Interviewer: The most distinctive residue at this site is a cysteine, part of the motif that anchors haem in c-type cytochromes. The target is a cytochrome c domain-containing protein, and the binder is a nanobody.

The target sequence is: MFLTQSFQLRSWGVFLGMWICALSQGHAADVKAGQVKAGMCATCHGANGLSTMPNAPHLAGQPAIYIEEQLKQYRSGKRSNEVMAVMAKPLTDKEIEDLAAWYASIPIEVGQPR

The starting nanobody is: EVQLQASGGGLVQAGGSLRLSCAASRSLSSLIYMGWYRQAPGKQRELVASIFSNGDTYYPDSVKGRFAISRDNAENTVYLQMNSLKPEDTAVYYCNTLTGDLRLFWGQGTQVTVSS

How is each mutation judged?

Designer: Every structure and outcome here comes from computation, and none from measurement. Each trial is compared with the parent sequence, meaning the best design so far. Numbering runs sequentially along each chain and follows no antibody scheme. The starting nanobody has no reliable predicted placement on the target, so its three binding loops, CDR1, CDR2 and CDR3, have no assignable contacts.

Interviewer: Are the nanobody mutations Tyr33Leu in CDR1 and Ser53Leu in CDR2, taken together, favourable for binding?

Designer: No, they are predicted to be unfavourable, and the parent sequence stays. Both replace a hydroxyl-bearing side chain with a hydrocarbon, but there is no dependable pose to explain the loss.

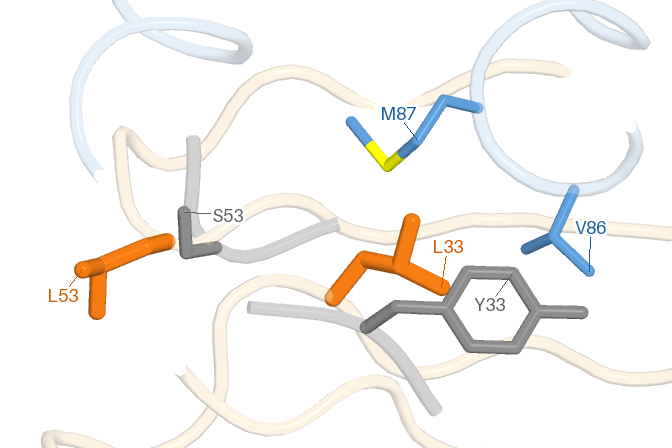
Tyr33Leu and Ser53Leu are shown with target Val86 and Met87, with old side chains in gray, new ones in orange and target residues in blue. Dashes in these pictures mark polar contacts in a single prediction; the text follows the consensus of the predictions, so the two can differ.

Interviewer: Does Tyr33Leu, combined with Phe52Tyr in CDR2 and Leu104Ile in CDR3, raise, lower or preserve binding?

Designer: It lowers predicted binding, and the set is dropped. Tyr33Leu appears in both losses, though with other mutations that could be responsible.

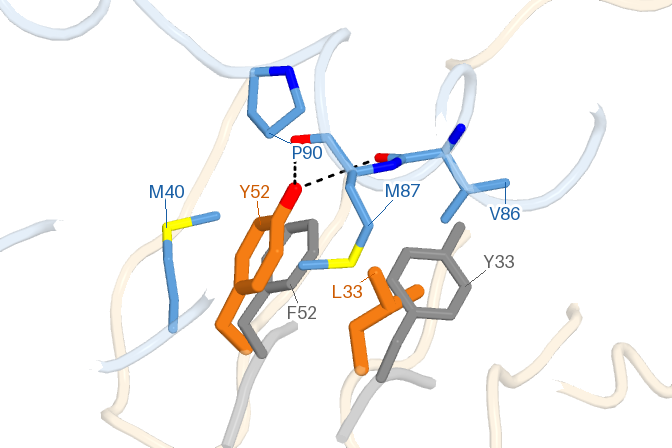
Phe52Tyr and Tyr33Leu appear with target Met40, Val86, Met87 and Pro90.

Interviewer: Is binding worse or better with Tyr58Leu in CDR2 and Gly100Arg in CDR3?

Designer: Worse, by prediction, so neither is kept. One removes a ring and the other puts a long, charged side chain at a flexible position, with the placement still uncertain.

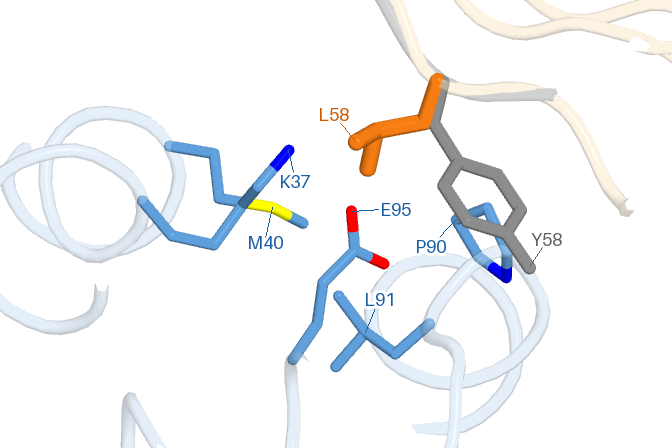
Tyr58Leu is shown with target Lys37, Met40 and Pro90, the old binder overlaid on the new pose.

Interviewer: Would the nanobody bind better or worse after Tyr58Gly plus Leu98Met in CDR3?

Designer: Worse, apparently, in the model, and the pair is discarded. Losing a whole aromatic side chain is the more drastic change, but its effect cannot be separated from the methionine's.

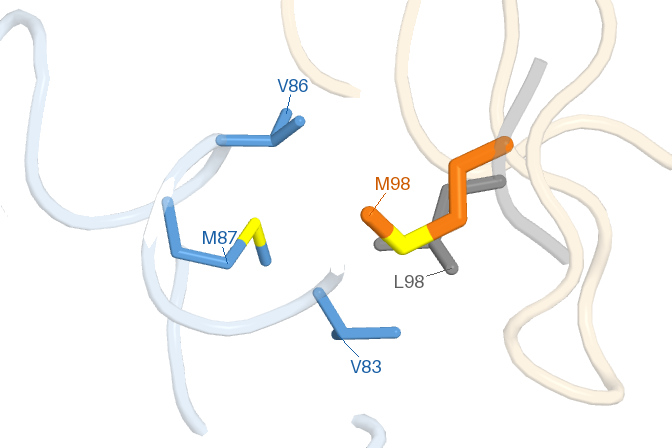
Leu98Met appears with target Val83, Val86 and Met87.

Interviewer: Up, down or flat: where does binding go with Ile32Val in CDR1, Tyr58Phe and Leu104Arg?

Designer: Predicted binding goes down, so the parent sequence stands. Two small trims accompany a new positive charge, and no trustworthy contacts show which matters.

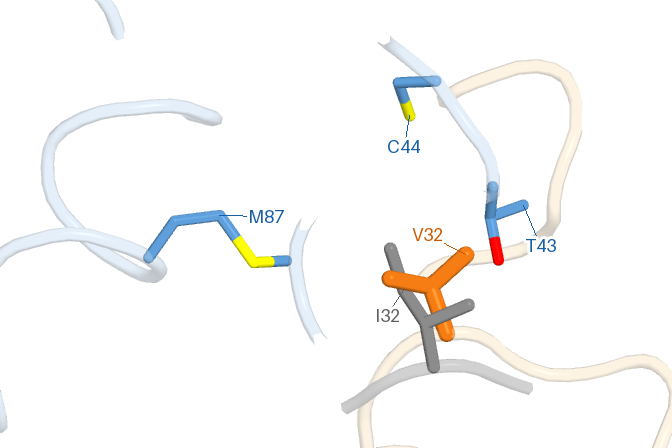
Ile32Val is drawn with target Thr43, Cys44 and Met87.

Interviewer: Does Gly100Leu alone enhance binding?

Designer: No, computed binding is about the same, and the mutation is not carried forward. With neither version convincingly docked, that says little about the room around position 100.

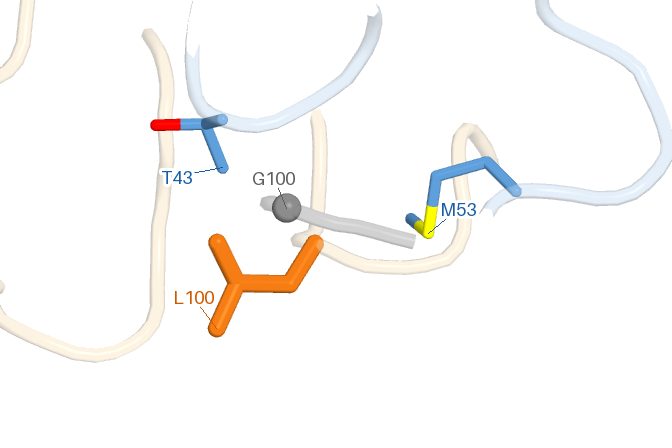
Gly100Leu appears with target Thr43 and Met53.

Interviewer: Could you say whether Leu104Lys alone is a favourable change?

Designer: It is predicted to be unfavourable, so leucine stays. This CDR3 position may prefer a hydrophobic side chain to a charged one, though no settled pose supports that inference.

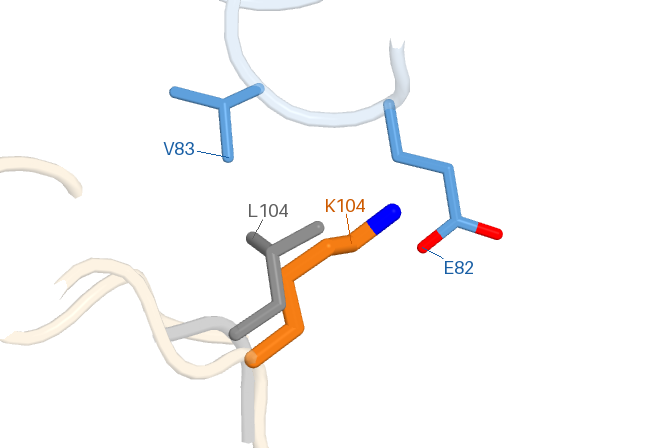
Leu104Lys is shown with target Glu82 and Val83.

Interviewer: Do Tyr33Thr, Gly100Tyr and Leu104Pro together raise, lower or preserve binding?

Designer: They lower it in the prediction and are set aside. Removing a glycine and adding a proline both restrict the backbone, which might distort CDR3, but the lost ring at 33 could also matter.

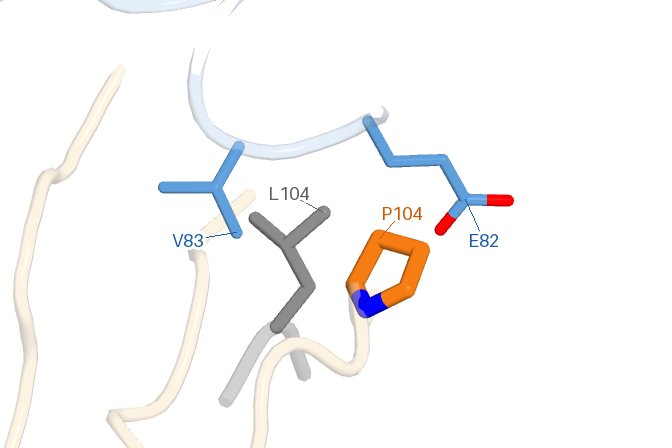
Leu104Pro appears with target Glu82 and Val83.

Interviewer: Is binding worse or better when Leu104Pro comes with Asp56Glu and Tyr58Glu in CDR2?

Designer: It is expected to be worse, and none is retained. CDR2 gains negative charge while CDR3 takes the proline, and the uncertain placement leaves the cause open.

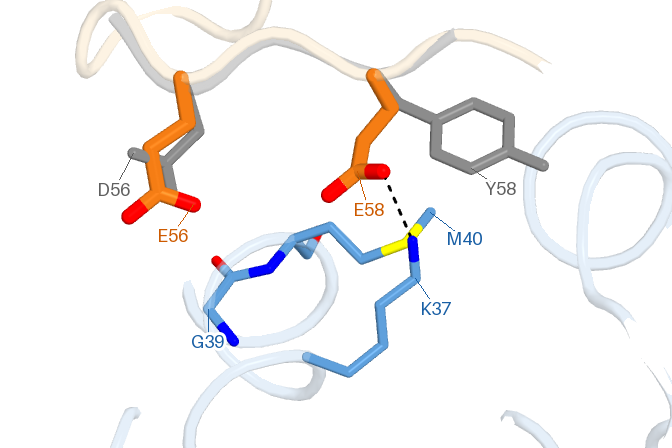
Tyr58Glu and Asp56Glu are shown with target Lys37, Gly39 and Met40, the old binder overlaid on the new pose.

Interviewer: Would the nanobody bind better or worse after Phe52Lys alone?

Designer: Worse, the prediction suggests, so phenylalanine remains. A flexible, charged chain may be a poor substitute for the ring in this version of CDR2.

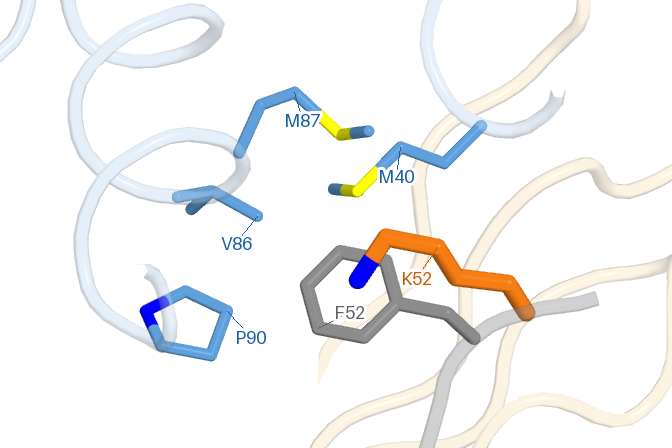
Phe52Lys appears with target Met40, Val86, Met87 and Pro90.

Interviewer: And with Phe52Thr, is binding up, down or flat?

Designer: Down in the model, leaving the parent sequence unchanged. Threonine is small and neutral, so charge cannot explain both losses. Losing the ring's hydrophobic bulk could, at least among these neighbours.

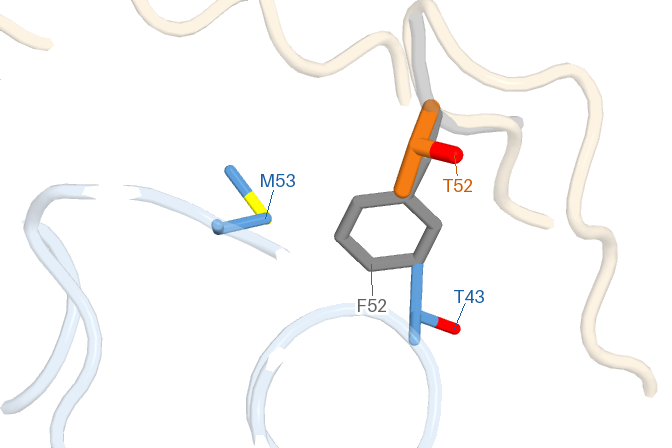
Phe52Thr is shown with target Thr43 and Met53, the old binder overlaid on the new pose.

Interviewer: Do Ile32His and Tyr33Trp in CDR1, with Leu102Ser in CDR3, enhance binding?

Designer: No, they reduce predicted binding and are dropped. CDR1 gains aromatic bulk and CDR3 loses a hydrophobic side chain, but no credible interface emerges to explain the result.

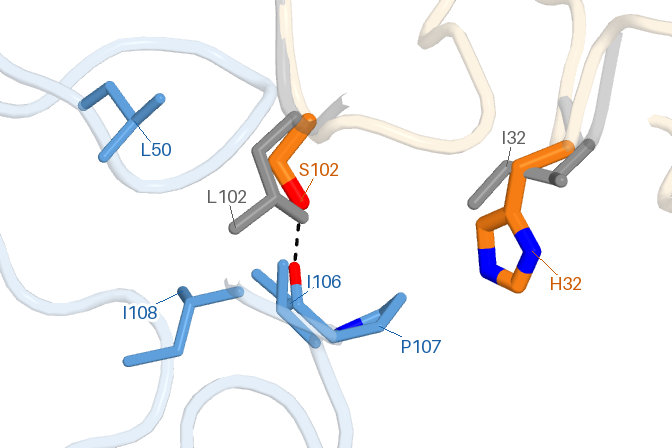
Leu102Ser and Ile32His are shown with target Leu50, Ile106, Pro107 and Ile108, the old binder overlaid on the new pose.

Interviewer: Is the combination of Phe52Ser and Asn54Asp in CDR2 with Gly100Leu favourable?

Designer: No, it is computed to be unfavourable, so the starting nanobody is still the parent sequence. Gly100Leu alone is roughly neutral, which casts suspicion on the CDR2 pair without singling out either.

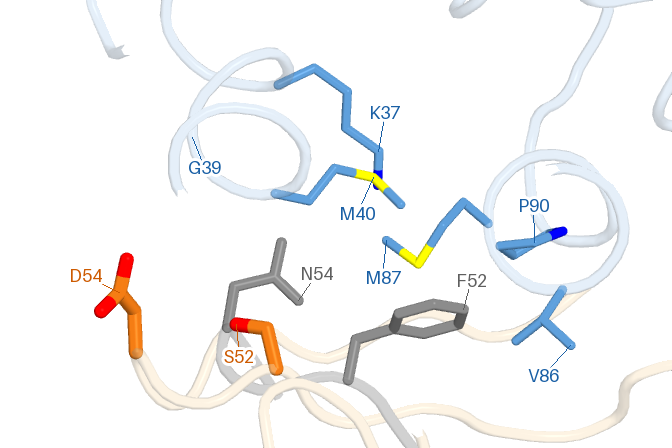
Phe52Ser and Asn54Asp appear with target Lys37, Gly39, Met40 and Met87.

Interviewer: Does Leu102Met, in CDR3, raise, lower or preserve binding? The leucine has no assignable contacts.

Designer: It raises predicted binding greatly, and this variant becomes the parent sequence. The nanobody now has a well-defined pose, with its Met102 resting against the target's motif cysteine, Cys44, and the target loop residues Met53, Asn55 and Ala56. Methionine is hydrophobic like leucine, but longer, unbranched and more pliable, so it plausibly fits between helix and loop where a forked side chain cannot. As the only mutation, it earns the credit.

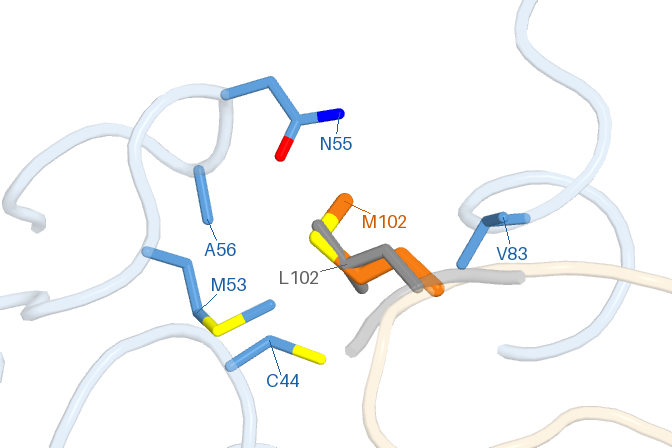
Leu102Met is shown with target Cys44, Met53, Asn55 and Ala56.

Interviewer: In that parent sequence, binder Tyr33 lies against target Val86, while binder Asn96, at the base of CDR3, has no consistent partner. Is binding worse or better with Tyr33Phe and Asn96Arg?

Designer: Better, by prediction, and both are carried forward. Phe33 keeps the Val86 contact, so that contact needs no hydroxyl. Arg96 forms a salt bridge with target Glu82, and binder Leu104 gains contact with target Val83. Arginine's reach and positive charge offer a likely explanation, although the trial does not separate the two mutations.

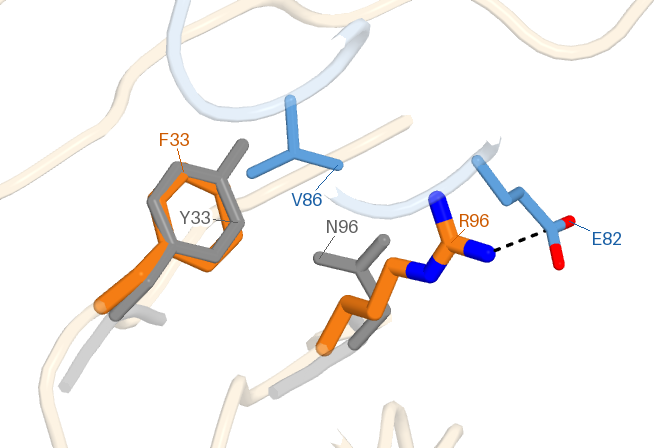
Tyr33Phe and Asn96Arg appear with target Glu82 and Val86.

Interviewer: Would the nanobody bind better or worse after Arg96Gly, which replaces the partner of target Glu82?

Designer: Far worse in the prediction, so arginine stays. The model can no longer place the nanobody reliably. Losing the salt bridge is a likely cause, but the earlier design with Asn96 holds a pose without it, so glycine may also loosen the base of CDR3.

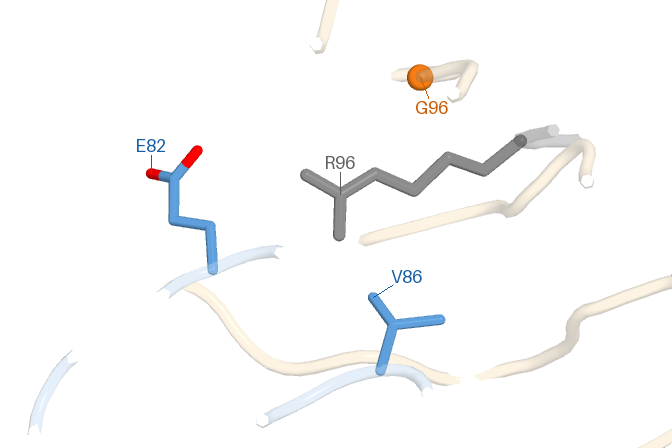
Arg96Gly is drawn with target Glu82 and Val86.

Interviewer: In CDR2, Phe52 sits against target Met40, Met87 and Pro90, Ser53 makes no lasting contact, and Asn54 only grazes Met40. With Phe52Ser, Ser53Glu and Asn54Ile, is binding up, down or flat?

Designer: Predicted binding goes up, and all three join the parent sequence. Ser52 only brushes Met40, but Glu53 makes a hydrogen bond to target Thr43, and Ile54 settles against target Lys37, Gly39 and Met40. Nearby, target Met87 loses its contact with binder Ile32 and gains one with Phe33.

The loop seems to trade the ring's packing for a hydrogen bond and a hydrophobic contact along the helix. No single mutation can claim the gain. Phe52Ser also belongs to an earlier losing set, so its effect may depend on its neighbours, or they may simply outweigh its cost.

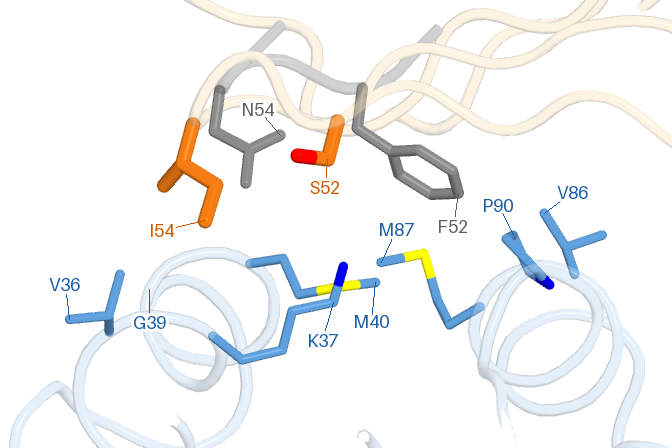
Phe52Ser and Asn54Ile are shown with target Lys37, Gly39, Met40, Met87 and Pro90.

Interviewer: Binder Ile54 now covers that stretch of helix, Asp56 both touches target Lys37 and forms a salt bridge with it, and Leu104 meets target Glu82, Val83 and Val86. Do Ile54Val, Asp56Glu and Leu104Ile enhance binding?

Designer: No, they reduce predicted binding sharply, and the parent sequence is kept. The pose becomes unreliable, leaving no new contacts to read. Each mutation preserves chemical class but alters shape: valine is shorter, glutamate is longer, and isoleucine branches closer to the backbone. The fit may depend on exact geometry at one or more of these positions.

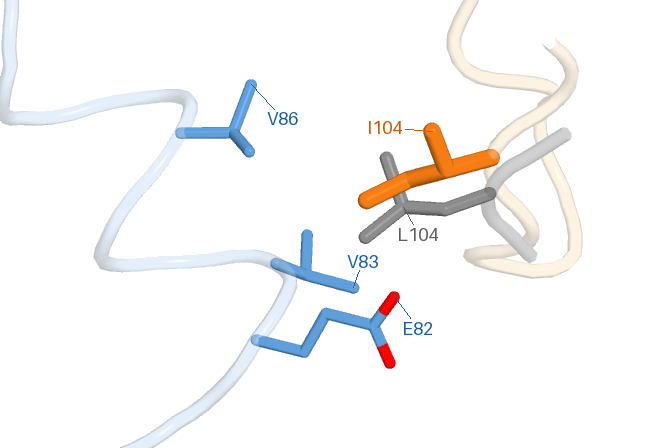
Leu104Ile appears with target Glu82, Val83 and Val86.

Interviewer: Which design is best overall?

Designer: The one carrying Tyr33Phe, Phe52Ser, Ser53Glu, Asn54Ile, Asn96Arg and Leu102Met. It is predicted to bind far better than the start, with a confidently modelled interface.

Its sequence is: EVQLQASGGGLVQAGGSLRLSCAASRSLSSLIFMGWYRQAPGKQRELVASISEIGDTYYPDSVKGRFAISRDNAENTVYLQMNSLKPEDTAVYYCRTLTGDMRLFWGQGTQVTVSS

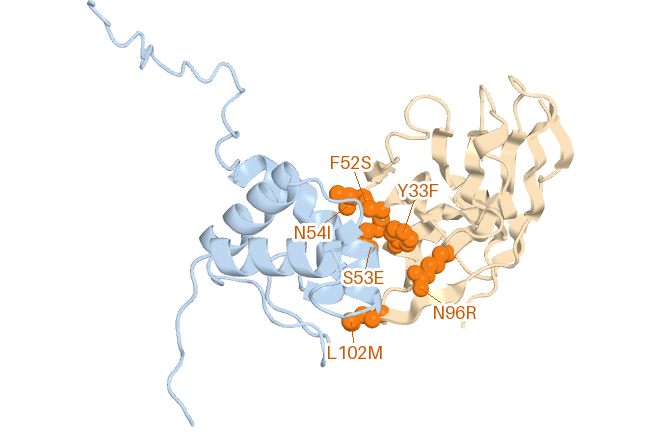
The whole final complex is shown with the target in pale blue, the binder in pale orange and the side chains that differ from the start as orange spheres.

Interviewer: What does this target want from a binder?

Designer: The predictions favour hydrophobic packing supported by well-placed polar partners. The clearest preference is for a flexible, unbranched methionine at binder position 102, which in the final model lies against target Cys44, Met53 and Asn55. They also favour a long, positive side chain at 96, where arginine pairs with target Glu82.

The target's Val83, Val86 and Met87 form a hydrophobic patch shared among the binder's aromatic Phe33 and aliphatic Leu98 and Leu104. Binder Tyr58 rests on target Pro90, and binder Ile32 on target Thr43. In CDR2, the favoured arrangement has a hydrogen-bond acceptor at 53 for Thr43, isoleucine at 54 against Lys37, Gly39 and Met40, and aspartate at 56 opposite the charge of Lys37. These preferences rest mostly on modelled contacts and grouped mutations, so they are less certain individually.

The predictions argue against glycine at 96 and for keeping leucine at 104 and tyrosine at 58. Every variant replacing either of those two fares worse, although only Leu104Lys is isolated, and most arise in a nanobody with no settled pose. Replacing Phe52 alone with lysine or threonine is also disfavoured in the starting sequence. Finally, conservative mutations should not be assumed harmless: here one brings a large predicted gain, while three together bring a large predicted loss.